The target is a DUF429 domain-containing protein from the Bacteroidota/Chlorobiota group, possibly just one domain of it, and the binder is a nanobody. All structures and binding outcomes here are computed, and none has been measured.

The target sequence: MEKIVIGLDLAGNPKNPTGFCVLHDFIGKVKILKTDEEILERIFETNPEVVAIDSPLSLEDRICDRLLKKYGVMPVKLKSIYNLGTRAIHLVEKILTKIDTKIIEVFPTGTAKILGVYSKNYKEKQNLIKDKLSIRFKEDLTKDELDSVLCALTGLLYMSNLTQDLGDEKGKITIPLEKNTETTIIKIQSMNIFVEKWV

The starting nanobody: QVQLVESGGGLVQPGGSLRLSCVDSRSELSIYDGNWYRQAPGKERELVAALNIFGNAGYADSVKGRFTISRDNAKNTVYLQMRDLKPEDTAVYYCNLELYLSREPGPWGQGTQVTVSS

The site on the target combines helical residues, from L156 to S160 and from E182 to M191, with loop residues such as K3, D25, F26, N161 and N192. Numbering runs sequentially along each chain and follows no antibody scheme. Each mutant is made from the working design, the best so far, and compared with it.

Binder A57, in CDR2, only brushes target Q189 and S190. Is A57Q worth pursuing for binding? No, it is predicted to bind far worse, and it is dropped. The mutant has no reliable placement on the target, so we cannot read its contacts. A long, flexible glutamine may be hard to accommodate here.

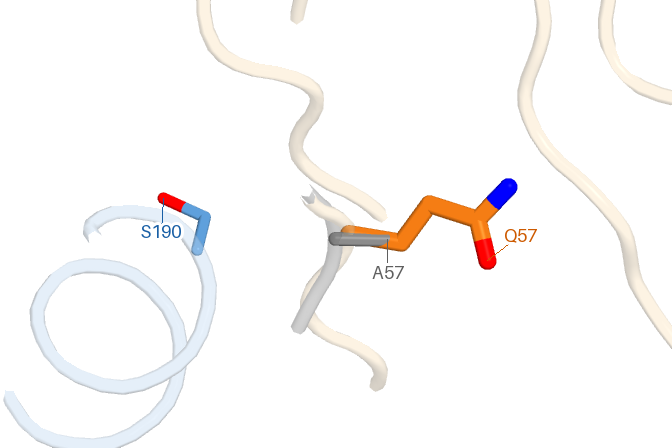
A57Q near target S190, with the old side chain gray, the new one orange and target residues blue. Throughout, dashed lines are the polar contacts of just the one model drawn; the discussion ignores those that don't recur across predictions.

Next door, binder G58 lightly touches target I186, Q189 and S190. Is G58L favourable or unfavourable? Strongly unfavourable in the prediction, with no convincing bound arrangement. Glycine can lie very close to a helix, and a branched leucine probably needs more room than this spot offers.

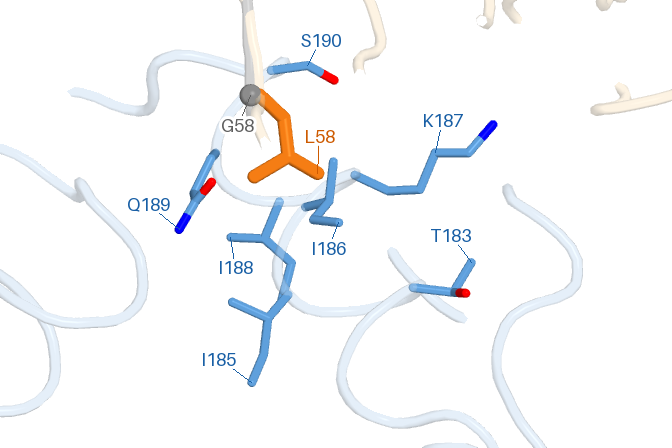
G58L laid onto the earlier design's pose, with target I186, Q189, S190 and their neighbours.

Binder N56, also in CDR2, rests against target N192 and hydrogen bonds to it. Does N56L still hold onto the target as well? No, its predicted hold is far weaker, and its position is uncertain. Leucine is similar in size to asparagine but lacks the amide, which suggests that this spot suits a polar side chain.

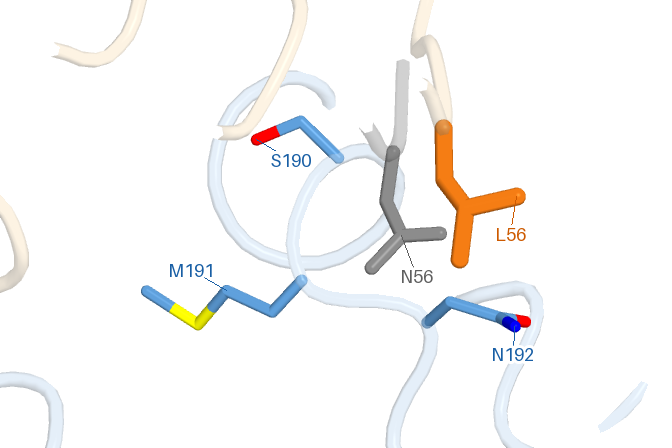
N56L beside target S190, M191 and N192.

In CDR3, binder S102 grazes target M159, S160 and N161. Should we expect S102D to bind worse than the working design? No, it is predicted to bind better, and it becomes the working design. The aspartate makes no lasting target contact, but binder R103 gains a hydrogen bond to the backbone of target Y158. The benefit may be indirect, through the way the loop sits.

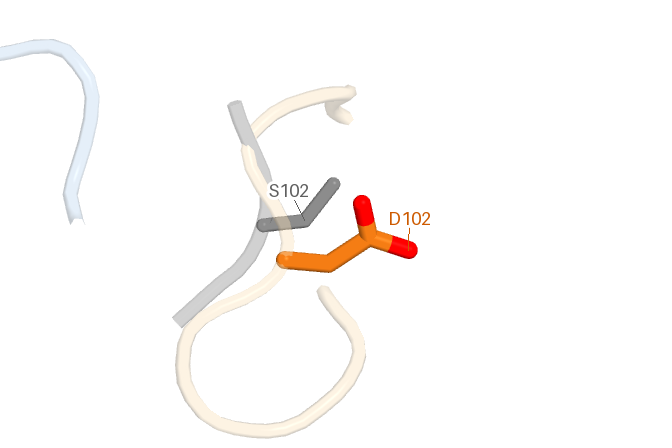
S102D, with no target residue close enough to be drawn.

Return to binder G58 and its slight contact with target I186, Q189 and S190. Is G58N worth pursuing? No, predicted binding is far worse, and no dependable pose emerges. Polar asparagine fares like nonpolar leucine, so size is a likelier obstacle than polarity.

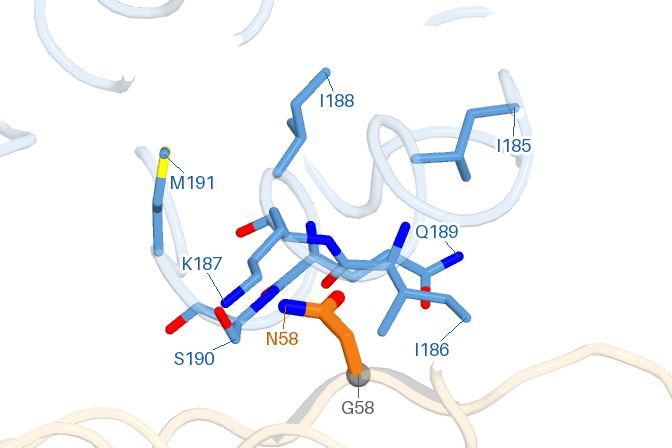
G58N laid onto the earlier design's pose, with target residues I185 through M191.

Binder L101, in CDR3, lies against target K3 and L156. Would you call L101F favourable or unfavourable? Neither; it looks neutral in the model, so leucine stays. Phenylalanine contacts target M1 and K3, and its backbone hydrogen bonds to K3. Meanwhile binder R103 loses its bond to target Y158 and comes near the like charge of target K187. Gains and losses may cancel.

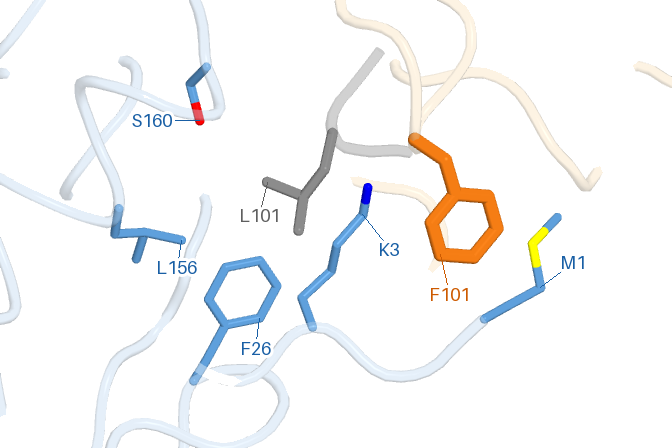
L101F among target M1, K3, F26, L156 and S160.

Now take G34M/A57P/G58A/D102S. Binder G34, in CDR1, and D102 have no persistent target contact, while A57 and G58 skim the target helix around S190. Does this mutant hold on as well as before? Yes, and in the prediction far better. It becomes the working design, with serine back at 102.

A58 now fits against target I186, Q189 and S190. P57 just reaches target S190, S102 brushes target M159 and N161, and M34 makes no steady contact. Elsewhere, binder I31, F54 and Y100 gain contacts with target M1, D25 and K3 respectively, while binder Y59 loses its backbone hydrogen bond to target Q189. Alanine's methyl group plausibly fills a space too small for leucine or asparagine, and proline may stiffen CDR2. Since the replacements come together, none can take the credit alone.

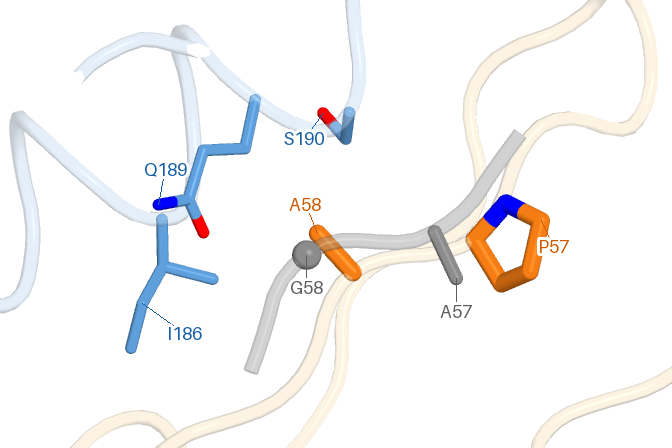
G58A and A57P beside target I186, Q189 and S190.

Consider M34A/Y100R/L101G/P105E. Binder M34 and P105 make no steady target contact. In CDR3, Y100 lies against target M1, K3, D25 and F26 and hydrogen bonds to D25, while L101 contacts target K3, F26, L156 and M159. Should this mutant bind worse? Yes, it is predicted to be far worse, and all its replacements are discarded.

R100 still contacts target K3 and F26 and forms a salt bridge with D25, but G101 only grazes target K3 and M159. A34 and E105 have no lasting contacts. Binder I31 also loses its packing on target M1, and binder R103 its packing on target M159. Removing the ring and the leucine probably costs more than the salt bridge returns, though we cannot separate the effects.

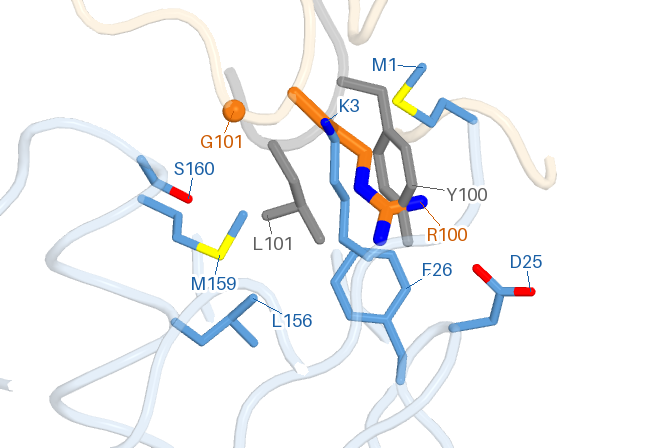
Y100R and L101G with target K3, D25, F26, L156, M159 and nearby residues.

Binder I31, in CDR1, leans on target M1. Is I31K worth pursuing? Yes, it is predicted to bind better, and we carry it forward. Lysine has no steady target contact, and binder Y100 also lets go of M1. However, binder A50 now meets target K187, and the backbones of binder R103 and target M159 form a hydrogen bond. A small shift in seating may be responsible, since the lysine's own contacts do not explain the gain.

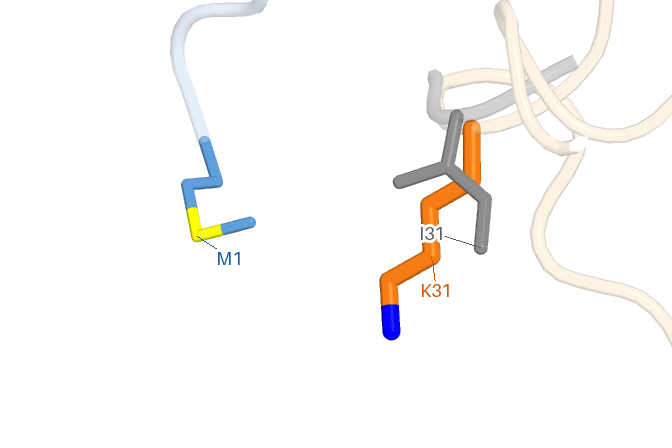
I31K near target M1.

Binder N52, in CDR2, sits against target S190 and hydrogen bonds to its backbone. Is N52W favourable or unfavourable? Unfavourable, the prediction says, so asparagine stays. Yet tryptophan reaches target F26, S160, K187, S190 and M191, with hydrogen bonds to the K187 backbone and, through its own backbone, to S190. Binder A50 and N56 also gain bonds to S190. These contacts do not account for the loss, though fitting so large a ring may strain the loop.

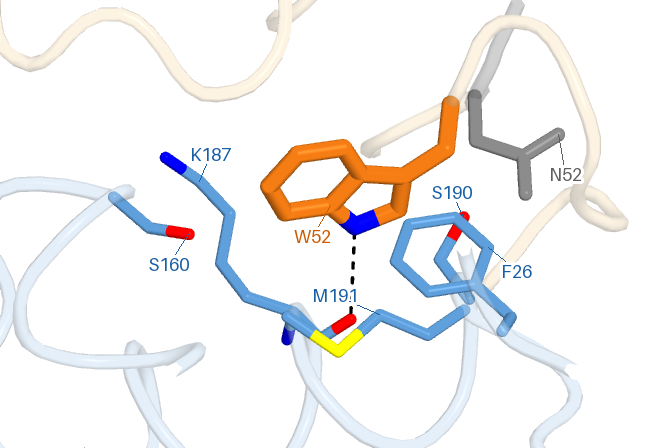
N52W among target F26, S160, K187, S190 and M191.

Binder R103, in CDR3, lies along target Y158 and M159, hydrogen bonding to both their backbones and to target N161. Does R103M hold on as well? No, its modelled grip is far weaker. Methionine keeps the packing and a bond from its backbone to N161, but the other hydrogen bonds disappear, as does the contact between binder A50 and target K187. It can imitate arginine's long stem, so the missing charged, hydrogen-bonding tip is the likely cause.

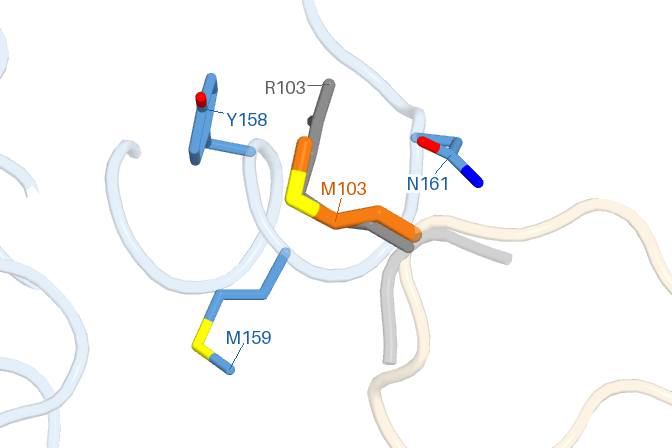
R103M beside target Y158, M159 and N161.

Binder A58 nestles against target I186, Q189 and S190. Do you expect A58H to bind worse than the working design? Yes, far worse by prediction, and the model cannot place it with confidence. A histidine ring probably overfills this space, as leucine and asparagine appear to.

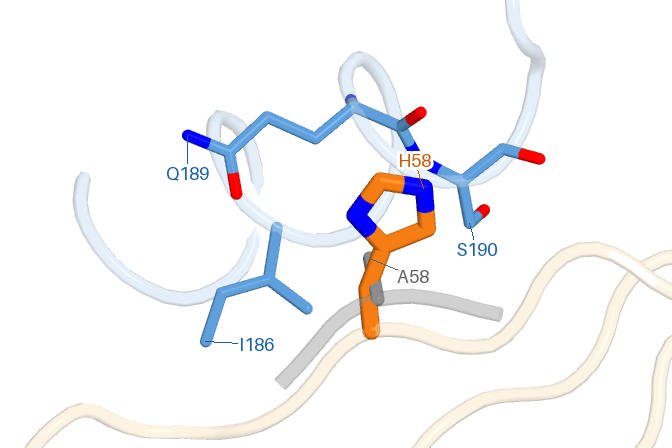
A58H with target I186, Q189 and S190.

Binder E104, in CDR3, makes only glancing contact with target N161. Is E104T worth pursuing? Not for binding, which is predicted to be about the same, so glutamate stays. Threonine touches N161 just as lightly. At this edge of the interface, the negative charge seems to matter little.

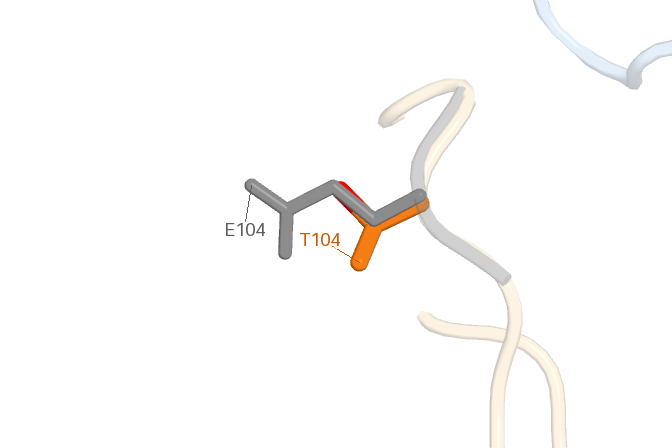
E104T, with no target residue near enough to appear.

What about A50H/P57H/A58W/E98D? Binder A50 rests on target K187, P57 grazes target S190, A58 meets target I186, Q189 and S190, and E98 forms a salt bridge with K187. Is the combination favourable or unfavourable? It is predicted to be strongly unfavourable and is set aside, with no trustworthy pose to inspect. Tryptophan at 58 fits the pattern of crowding, but the histidines could also clash, and the shorter aspartate may not reach K187. No single replacement can be blamed.

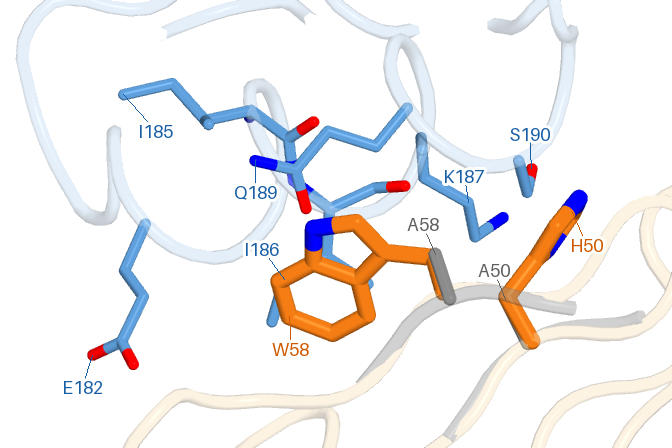
A58W and A50H laid onto the earlier design's pose, with target I186, K187, Q189, S190 and their neighbours.

Binder Y100 spans target K3, D25 and F26 and hydrogen bonds to D25. Does Y100I hold on as well as before? No, it is predicted to hold far less well, so tyrosine stays. Isoleucine keeps only the contact with F26. Binder A50 and F54 lose their packing on target K187 and D25, and the backbone bond between binder R103 and target M159 goes. New bonds from the backbones of binder D61 and S102 to target E182 and M159 evidently do not compensate. Tyrosine's broad ring and hydroxyl seem to suit this partly polar patch.

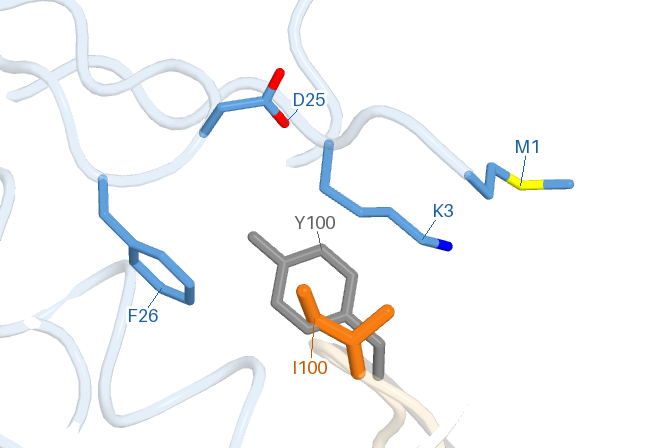
Y100I with target M1, K3, D25 and F26.

The best design overall carries I31K/G34M/A57P/G58A relative to the start. It is predicted to bind far better than the starting nanobody, and its modelled interface is confident.

Its sequence: QVQLVESGGGLVQPGGSLRLSCVDSRSELSKYDMNWYRQAPGKERELVAALNIFGNPAYADSVKGRFTISRDNAKNTVYLQMRDLKPEDTAVYYCNLELYLSREPGPWGQGTQVTVSS

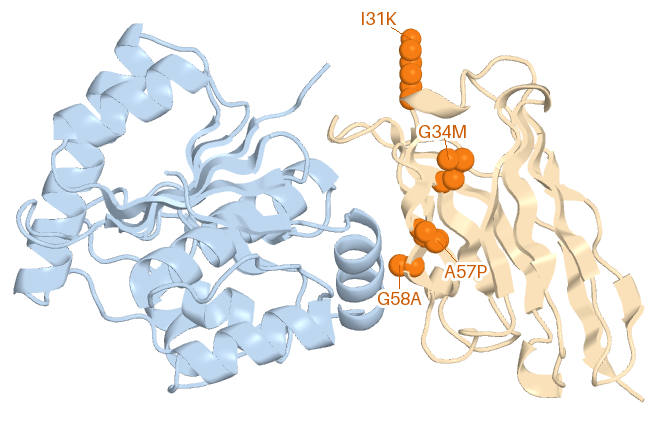
The whole final complex, with the target pale blue, the binder pale orange and the side chains that differ from the start as orange spheres.

So what does this target want? Against the helix bearing target I186, Q189 and S190, the predictions favor a compact CDR2: alanine at binder 58, with proline at 57 in the best combination, and asparagines at 52 and 56. Target K187 is met by a salt bridge from binder E98, a hydrogen bond from N35 and packing from L47 and A50, although none of these is tested alone.

Around target K3, D25 and F26, the predictions favor tyrosine at binder 100, alongside F54 and a sizeable nonpolar residue at 101, where leucine and phenylalanine do about equally well. Target Y158, M159 and N161 call for arginine at binder 103, with both its long stem and its polar tip. At the margins, lysine is preferred to isoleucine at binder 31, and 104 accepts glutamate or threonine.

The predictions argue against anything larger than alanine at binder 58, glutamine at 57, tryptophan at 52, and purely nonpolar replacements for the hydrogen-bonding side chains at 56, 100 and 103.